The target is a bacterial HicB family protein.

Target sequence: MKFNVTLDRDEDGAWIVECPSIPGCVSQGQTKEEALENIKDAIAACLQVRAERGLPLTIETHQVEVVA

Starting minibinder sequence: HLSERERRRLLRLAREIMDVIMGVAKRRIEGGRLDLEEFLEEADRDVERYLEGLSDEERREARAILEERFGEETKLTAFYAYQRIYRRMLRALQ

Predicted structure:
């Protein structure tokens, strides 16, 4: 199963990764590689918590085309 | 309407809050203390201690972040995420 993720940097340069299709699914790391590895465990944990609580596992996402 | 500098500062505050919560998860899981309610209580206490060390401005920002993003679901996610990491580390030592 594949998930799209976003990467960002905080003011100290730490890497922040989010999985936008899973509410609240965030990880962090000192390097990009560490943060990307950590998001995998965060995704699994988020899905576990959401399943246990009877919540929708993901939210709907779509791609749209923009003429710029 | 946030400046880029302000946005990155808010990301740091959120990361530091998560670091506190993950630190509690790490200590408890490695010590075999797996009660979720006790984890949540200790995490809340440690987060409050962290907030008291911030400037007044950063404390207000961090409380907003806490209220918006750090409900019970997020804290439990942090606990389970660390538990997965720890189990993998233990398997690698065998």
């Amino acid at each position: 199963m594949k998930f799209n993720v976003t990467l960002d940097r905080d003011e100290d340069g730490a890497w922040i990764v989010e999985c936008p299709s899973i509410p609240g699914c965030v990880s962090q790391g000192q390097t990009k590689e560490e943060a990307l590895e950590n998001i995998k465990d965060a995704i699994a944990a988020c899905l576990q918590v959401r399943a246990e609580r009877g919540l929708p596992l993901t939210i709907e996402t779509h791609q749209v085309e923009v003429v710029a | 309407h946030l400046s880029e500098r302000e946005r990155r500062r808010l990301l740091r505050l959120a990361r530091e809050i998560m670091d506190v919560i993950m630190g509690v998860a790490k200590r408890r899981i490695e010590g075999g203390r797996l009660d979720l309610e006790e984890f949540l209580e200790e995490a809340d206490r440690d987060v409050e201690r962290y907030l008291e060390g911030l400037s007044d401005e950063e404390r207000r920002e961090a409380r907003a972040i806490l209220e918006e993003r750090f409900g019970e679901e997020t804290k439990l996610t942090a606990f389970y995420a660390y538990q997965r990491i720890y189990r993998r580390m233990l398997r690698a030592l065998q």

Every structure and binding outcome described here came from computation rather than experiment.

The first trial was R15I, and per the model, binding moved sharply downward relative to the starting design, the initial incumbent. Arg15, in the binder's first helix, had formed salt bridges with the target's Asp10 and Asp12 while lying against Ala14, Ile16 and Gln28. Isoleucine is short and uncharged, which may explain why the variant could not be placed reliably.

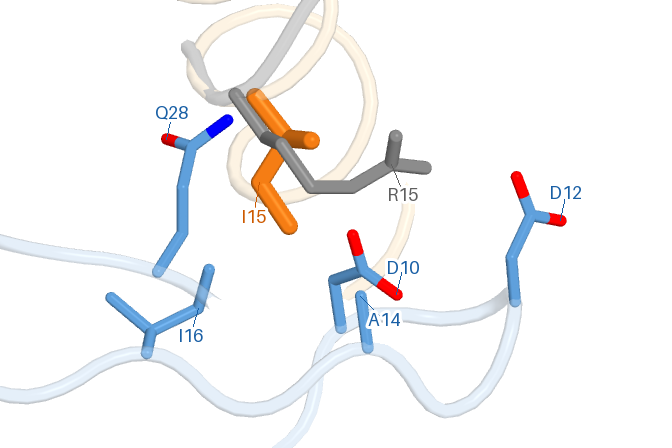
R15I is overlaid on the earlier pose near Asp10, Asp12 and Ile16, with the old side chain gray, the new one orange and target residues blue. Only one of the repeated predictions is pictured each time, with dashes for its possible hydrogen bonds; the text goes by what most predictions agree on, which may be fewer bonds.

Versus the incumbent, R7H was predicted to bind worse. The binder's Arg7 had made a salt bridge with the target's Asp8, and histidine replaced it with a hydrogen bond. Since histidine is mostly neutral, the likely cost was the attraction between opposite charges.

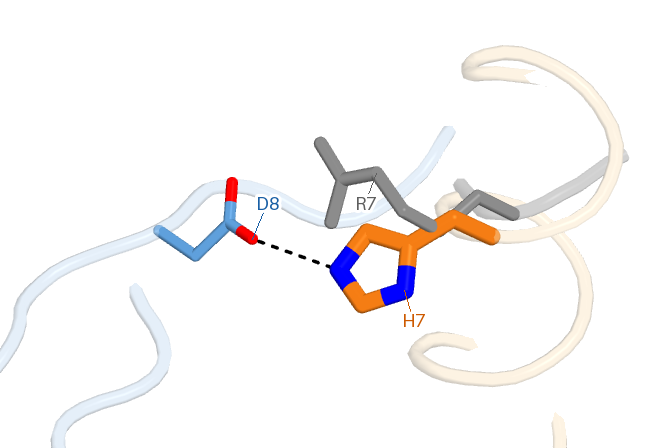
R7H is shown beside the target's Asp8.

For R15L, the computed verdict against the incumbent was far worse. As with isoleucine, no dependable pose emerged. Leucine could in principle nestle against the target's Ile16, but it offers nothing to Asp10 and Asp12, suggesting that hydrophobic contact alone was not enough here.

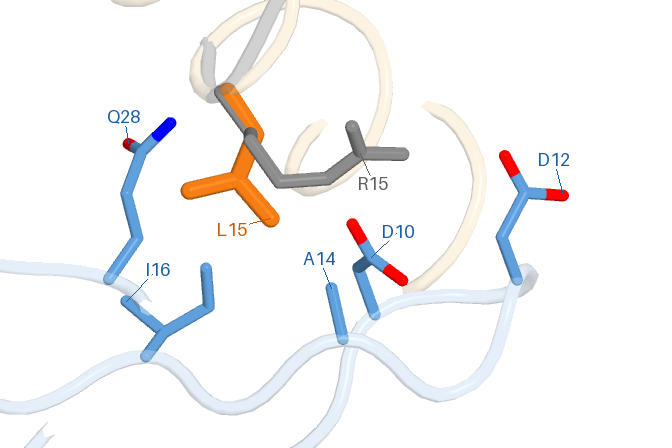
R15L is overlaid on the earlier pose near the target's Asp10, Asp12 and Ile16.

R84Y rendered the binder much less sticky than the incumbent in the prediction. Arg84, in the binder's fourth helix, had paired with Asp41 and touched Ala44 on a target helix. Tyrosine lay against Ala44, Ala45 and Gln48 but gave up the salt bridge, and another, from binder Glu72 to target Arg53, also disappeared. The new packing apparently could not repay those losses.

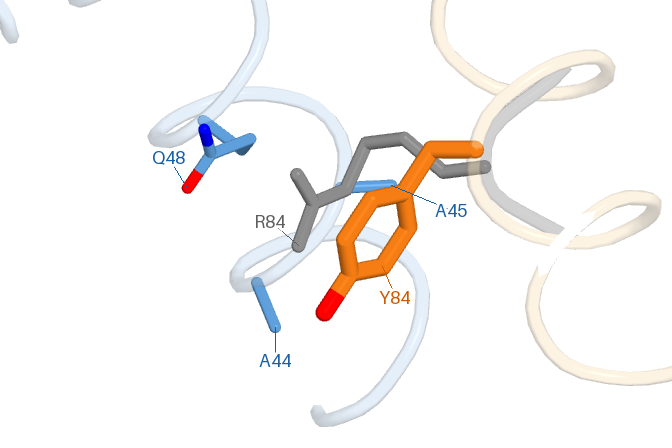
R84Y is shown near the target's Ala44, Ala45 and Gln48, with the old binder overlaid on the new pose.

After R15F/I85A, modelled binding fell far below the incumbent's, and the complex had no trustworthy arrangement. Phenylalanine removed the binder's charge at position 15, while alanine shortened a side chain that had rested on the target's Asp41. Losing Arg15 could have sufficed, given the earlier trials, so little could be learned about Ile85.

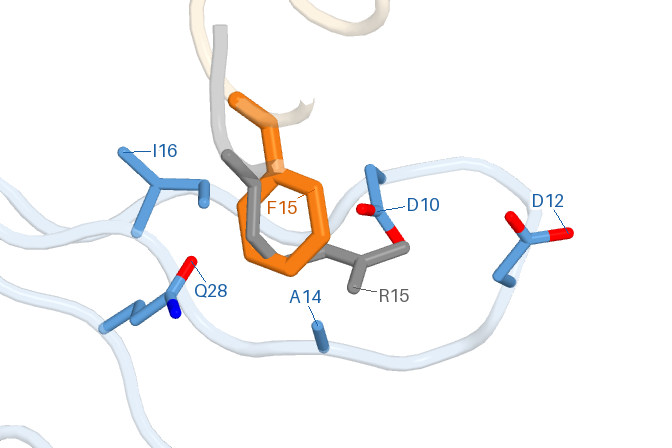
R15F is shown with the target's Asp10, Asp12 and Ile16.

Compared with the incumbent, Y80P was expected to bind far worse. The binder's Tyr80 had spread across the target's Ala45, Gln48 and Val49 and hydrogen-bonded to Glu52. Proline lacks both the aromatic surface and the hydroxyl, and it tends to disrupt helices. Any of these could explain why the pose became uncertain.

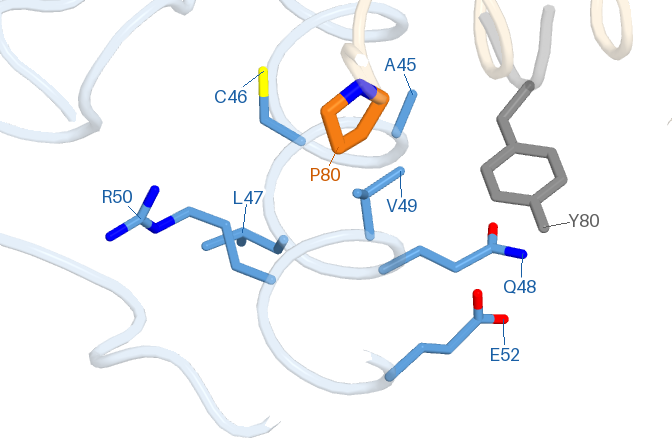
Y80P is overlaid on the earlier pose near the target's Ala45, Gln48, Val49 and Glu52.

The computed result for E61L was better than for the incumbent, and the swap was carried forward. Neither glutamate nor leucine at this position in the binder's third helix made a lasting contact with the target, so contacts did not explain the gain. Leucine might have steadied the helix, or removing a negative charge might have suited an acidic target surface.

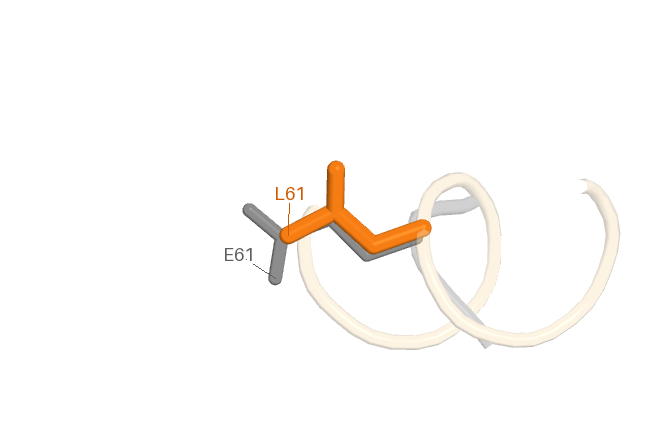
E61L is shown with no target residue close enough to draw.

Y80E/R88I left the binder far less sticky than the incumbent, according to the model, and without a credible pose. Glutamate replaced the binder's Tyr80 ring with a negative charge near the target's Glu52, while isoleucine removed Arg88's salt bridge to the target's Asp41. Both swaps plausibly hurt, but their effects could not be separated.

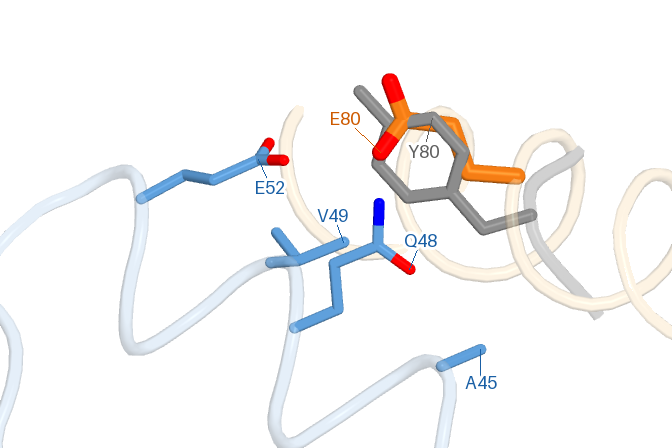
Y80E is overlaid on the earlier pose near the target's Ala45, Gln48, Val49 and Glu52.

Predicted binding after A78F/R87E moved neither clearly up nor down, so the incumbent stayed. Neither binder position had held a steady contact before. Phe78 now grazed the target's Val26, while Glu87 remained out of contact. The binder's Leu11 and Met18 gained contacts with the target's Ile16 and Val26, respectively, but its Arg15 lost some contact with Asp10 and Gln28. Gains and losses may have cancelled.

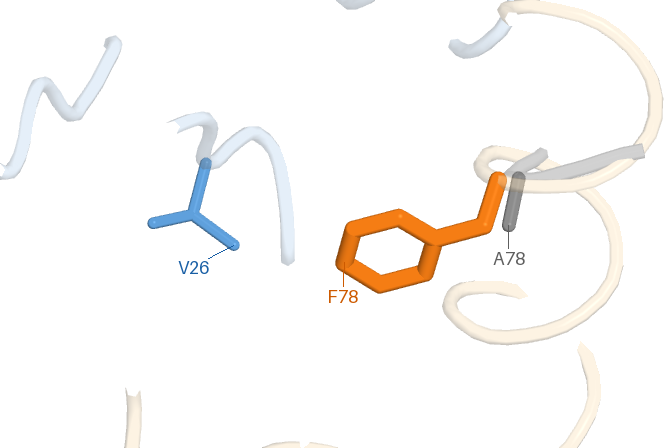
A78F is shown beside the target's Val26.

Versus the incumbent, E72D/E73Q bound worse in the model. The binder's Glu72 and Glu73 had formed salt bridges with the target's Arg53 and Arg50, respectively. The shorter Asp72 only brushed Arg53, and neutral Gln73 kept a contact with Val49 but no bridge. A new bridge from binder Arg9 to target Glu11 apparently did not compensate.

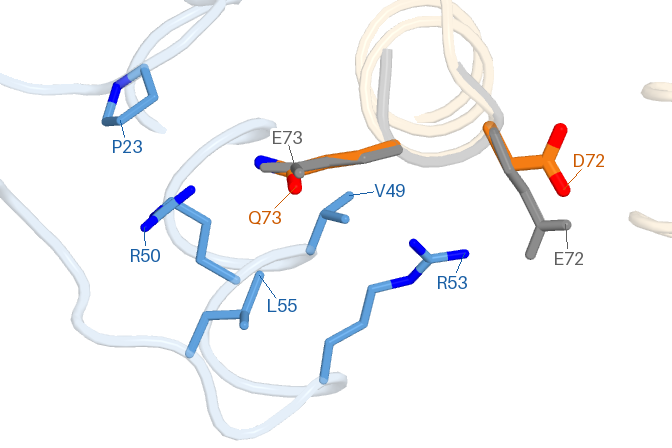
E72D and E73Q are shown near the target's Val49, Arg50 and Arg53.

For L40Y/A78F, the predicted outcome was better than the incumbent's, and both swaps were kept. Tyr40, in the binder's second helix, lightly touched the target's Arg53, where leucine had made no regular contact. Phe78 settled against the target's Val26, as did the binder's Met18, and the binder's Leu76 and Thr77 gained contact with Val49.

The added hydrophobic packing probably outweighed the contacts lost by the binder's Arg15 and Glu73. Since A78F had brought no gain alongside R87E and was never tried alone, neither swap could claim the credit.

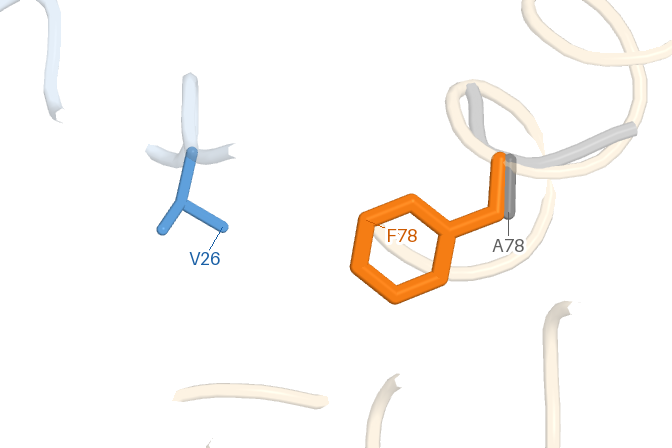
A78F is shown with the target's Val26.

R15K/R88I made the binder much less sticky than the new incumbent in the calculation, which found no reliable pose. Lysine kept the charge facing the target's Asp10 and Asp12, but lacks arginine's broad, flat hydrogen-bonding group. Isoleucine again removed a salt bridge to the target's Asp41. Either change could have been responsible.

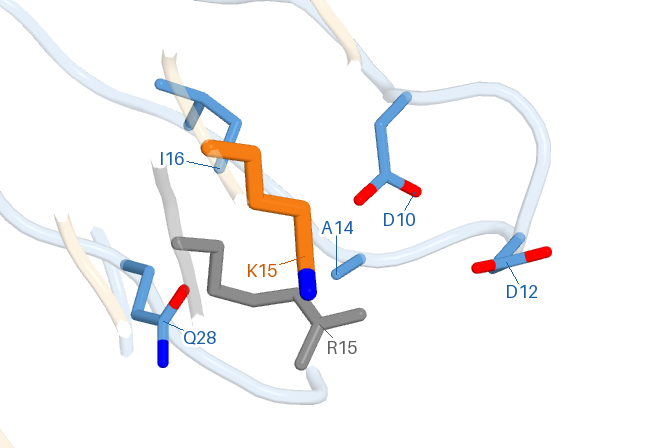
R15K is shown near the target's Asp10, Asp12 and Ile16.

Per the model, binding after L76V/R88N dropped steeply from the incumbent's level, and the binder's placement was uncertain. Valine shortened the side chain that had met the target's Val49, and it favors helices less than leucine does. Asparagine, though polar, has neither the charge nor the length that had let the binder's Arg88 pair with the target's Asp41.

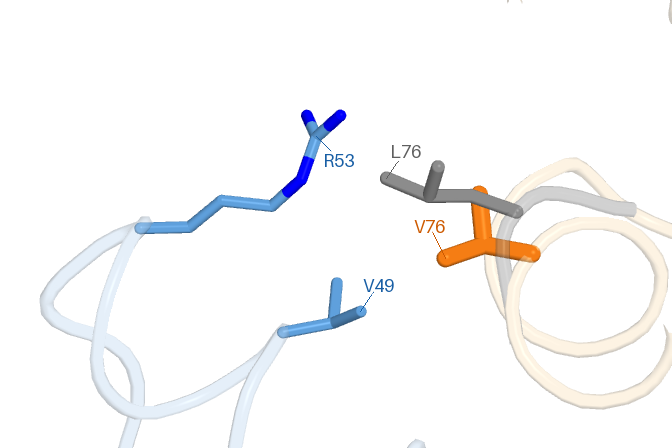
L76V is shown near the target's Val49 and Arg53.

Against the incumbent, R8H/R15Q was predicted to bind far worse, with no convincing pose. The binder's Arg8 had lain along the target's Asp10 and Glu11, sharing a backbone hydrogen bond with the latter. Histidine could in principle keep that bond, but glutamine at position 15 could not keep the salt bridges. Stripping two positive charges from beside this acidic patch was the likely problem.

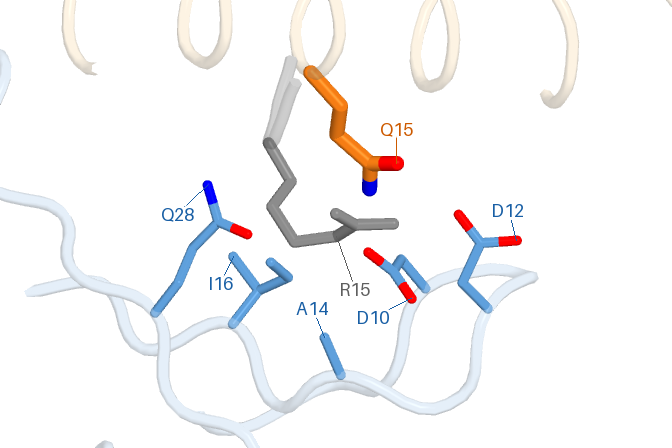
R15Q is shown near the target's Asp10, Asp12 and Gln28.

The computed comparison of L76M/A81V with the incumbent came out far worse. The binder's Met76 lost leucine's contact with the target's Val49 and merely skimmed Leu55. Ala81 had sat lightly against the target's Asp41, Ala42 and Ala45, whereas valine pressed on Ala45 and Cys46. The binder's Thr77 and Ile85 lost contact with Val49 and Asp41, respectively, so the extra bulk may have nudged the helices out of alignment.

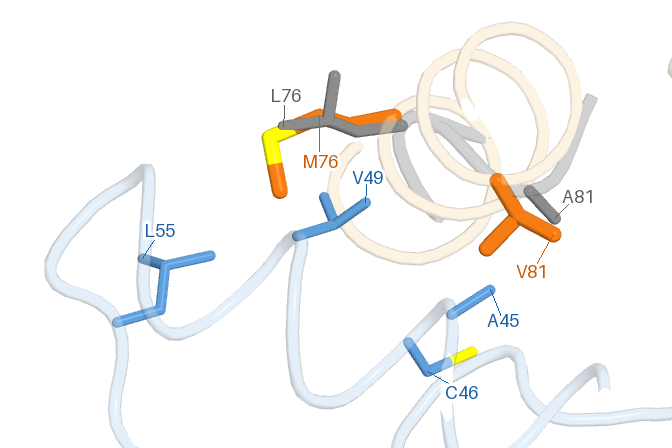
L76M and A81V are shown near the target's Ala45, Cys46, Val49 and Leu55, with the old binder overlaid on the new pose.

R12K/R88F rendered the binder far less sticky than the incumbent in the model, which could not position it with confidence. The binder's Arg12 had lain across the target's Asp10, Glu11 and Asp12, forming a salt bridge with Glu11. Lysine preserved that charge, whereas phenylalanine erased the one facing Asp41. Every replacement of Arg88 had lost the pose, which pointed to its importance, although each came with a second swap.

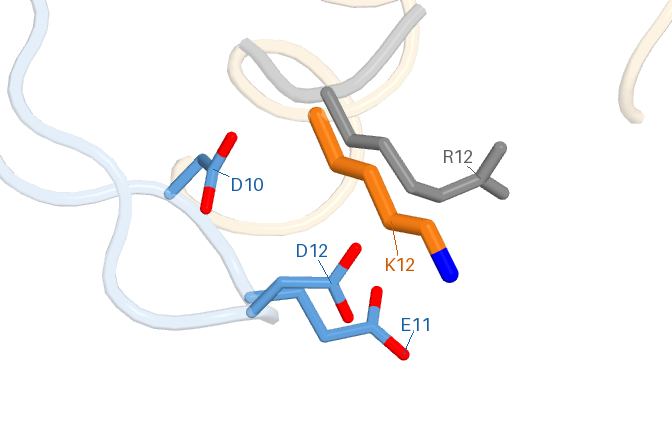
R12K is shown near the target's Asp10, Glu11 and Asp12.

Modelled binding after L66Y/T77S moved upward relative to the incumbent, and both swaps were retained. Position 66, in the binder's third helix, had no persistent target contact before or after. Ser77 kept threonine's contacts with the target's Ala45 and Cys46 but let go of Val49, while the binder's Met18 gained contact with Ser27. The smaller side chain may have eased the fit, but the contacts did not reveal which swap helped.

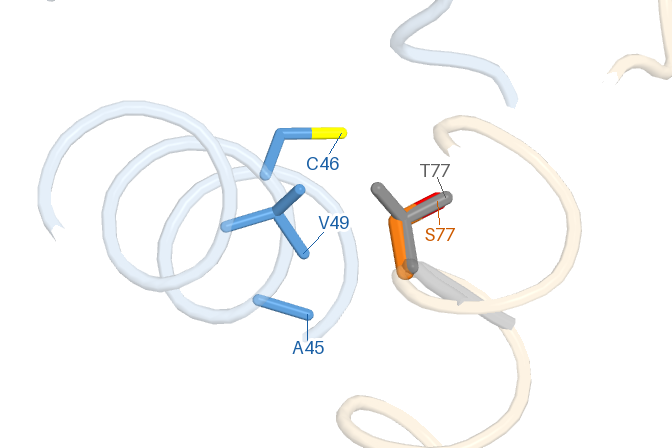
T77S is shown near the target's Ala45, Cys46 and Val49.

Versus this incumbent, R9F/Y80L was expected to bind far worse. The binder's Phe9 still touched the target's Glu11, though without arginine's favorable charge. Leu80 kept tyrosine's contacts with the target's Ala45 and Gln48 but lost Val49 and Glu52, including the hydrogen bond. That shrunken footprint was the likelier cause, though the trial did not isolate it.

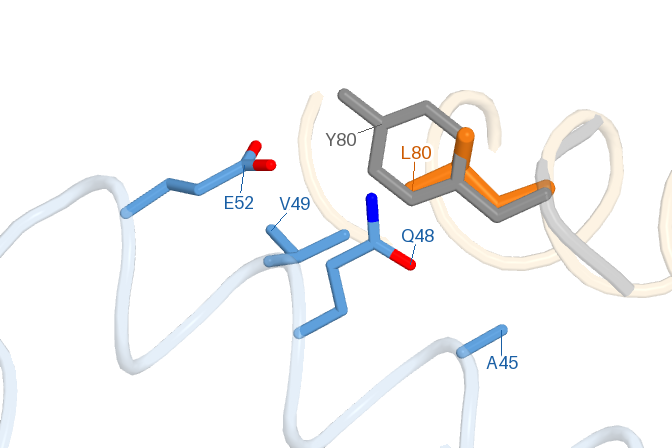
Y80L is shown near the target's Ala45, Gln48, Val49 and Glu52.

For R15K/L76I, the predicted verdict against the incumbent was far worse. The binder's Ile76 maintained contact with the target's Val49. Lys15 kept the Asp10 salt bridge and the Ile16 contact but lost Asp12, Ala14 and Gln28, and the binder's Arg8 and Arg12 also shed contacts. This suggested that position 15 needed arginine's shape as well as its charge, though L76I may have contributed.

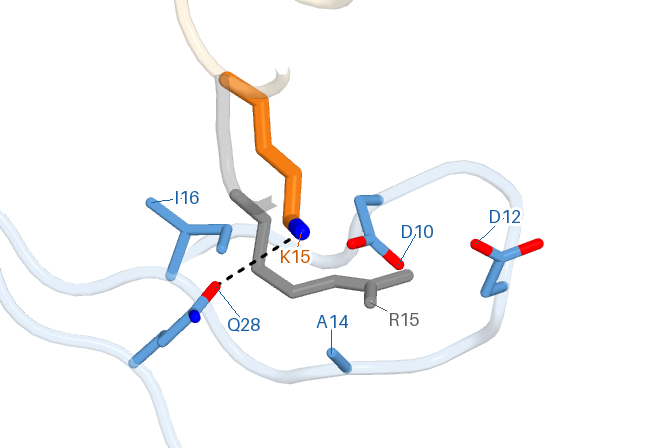
R15K is shown with the target's Asp10, Asp12, Ala14, Ile16 and Gln28.

The best design overall carried L40Y/E61L/L66Y/T77S/A78F. It was predicted to bind far better than the starting design, with a confidently modelled interface.

Final sequence: HLSERERRRLLRLAREIMDVIMGVAKRRIEGGRLDLEEFYEEADRDVERYLEGLSDEERRLARAIYEERFGEETKLSFFYAYQRIYRRMLRALQ

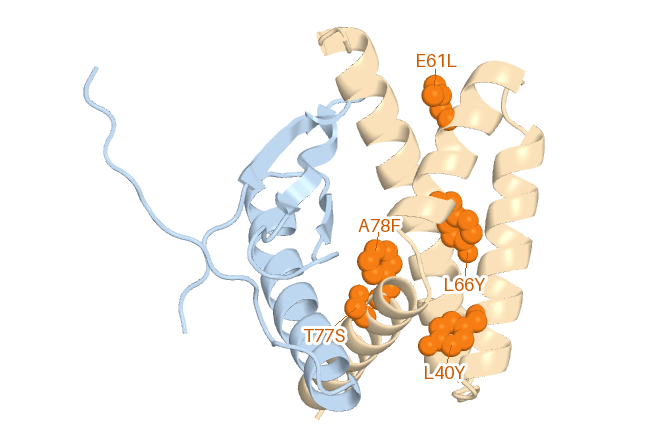
The whole final complex shows the target in pale blue, the binder in pale orange and the changed side chains as orange spheres.

Against this target, the predictions favor a binder whose first helix presents arginines to the acidic stretch from Asp8 to Asp12. Arg15 was the clearest requirement, pairing with two aspartates while lying across neighboring strand residues. Arg7 was preferred to histidine, while the evidence for Arg8 and Arg12 came only from paired swaps.

On the binder's fourth helix, the predictions favor Arg84 and probably Arg88 facing the target's Asp41, a glutamate at position 72 reaching Arg53, and Tyr80 covering Ala45, Gln48 and Val49 while hydrogen-bonding to Glu52. More tentatively, they favor Leu76 against Val49, small side chains at 77 and 81, and Phe78 joining Met18 on the target's Val26.

The changes to avoid are trading salt bridges for hydrophobic bulk, assuming that lysine or aspartate can stand in for a longer relative, and shrinking Tyr80. The predicted gains came from keeping those anchors and changing positions beside or away from them.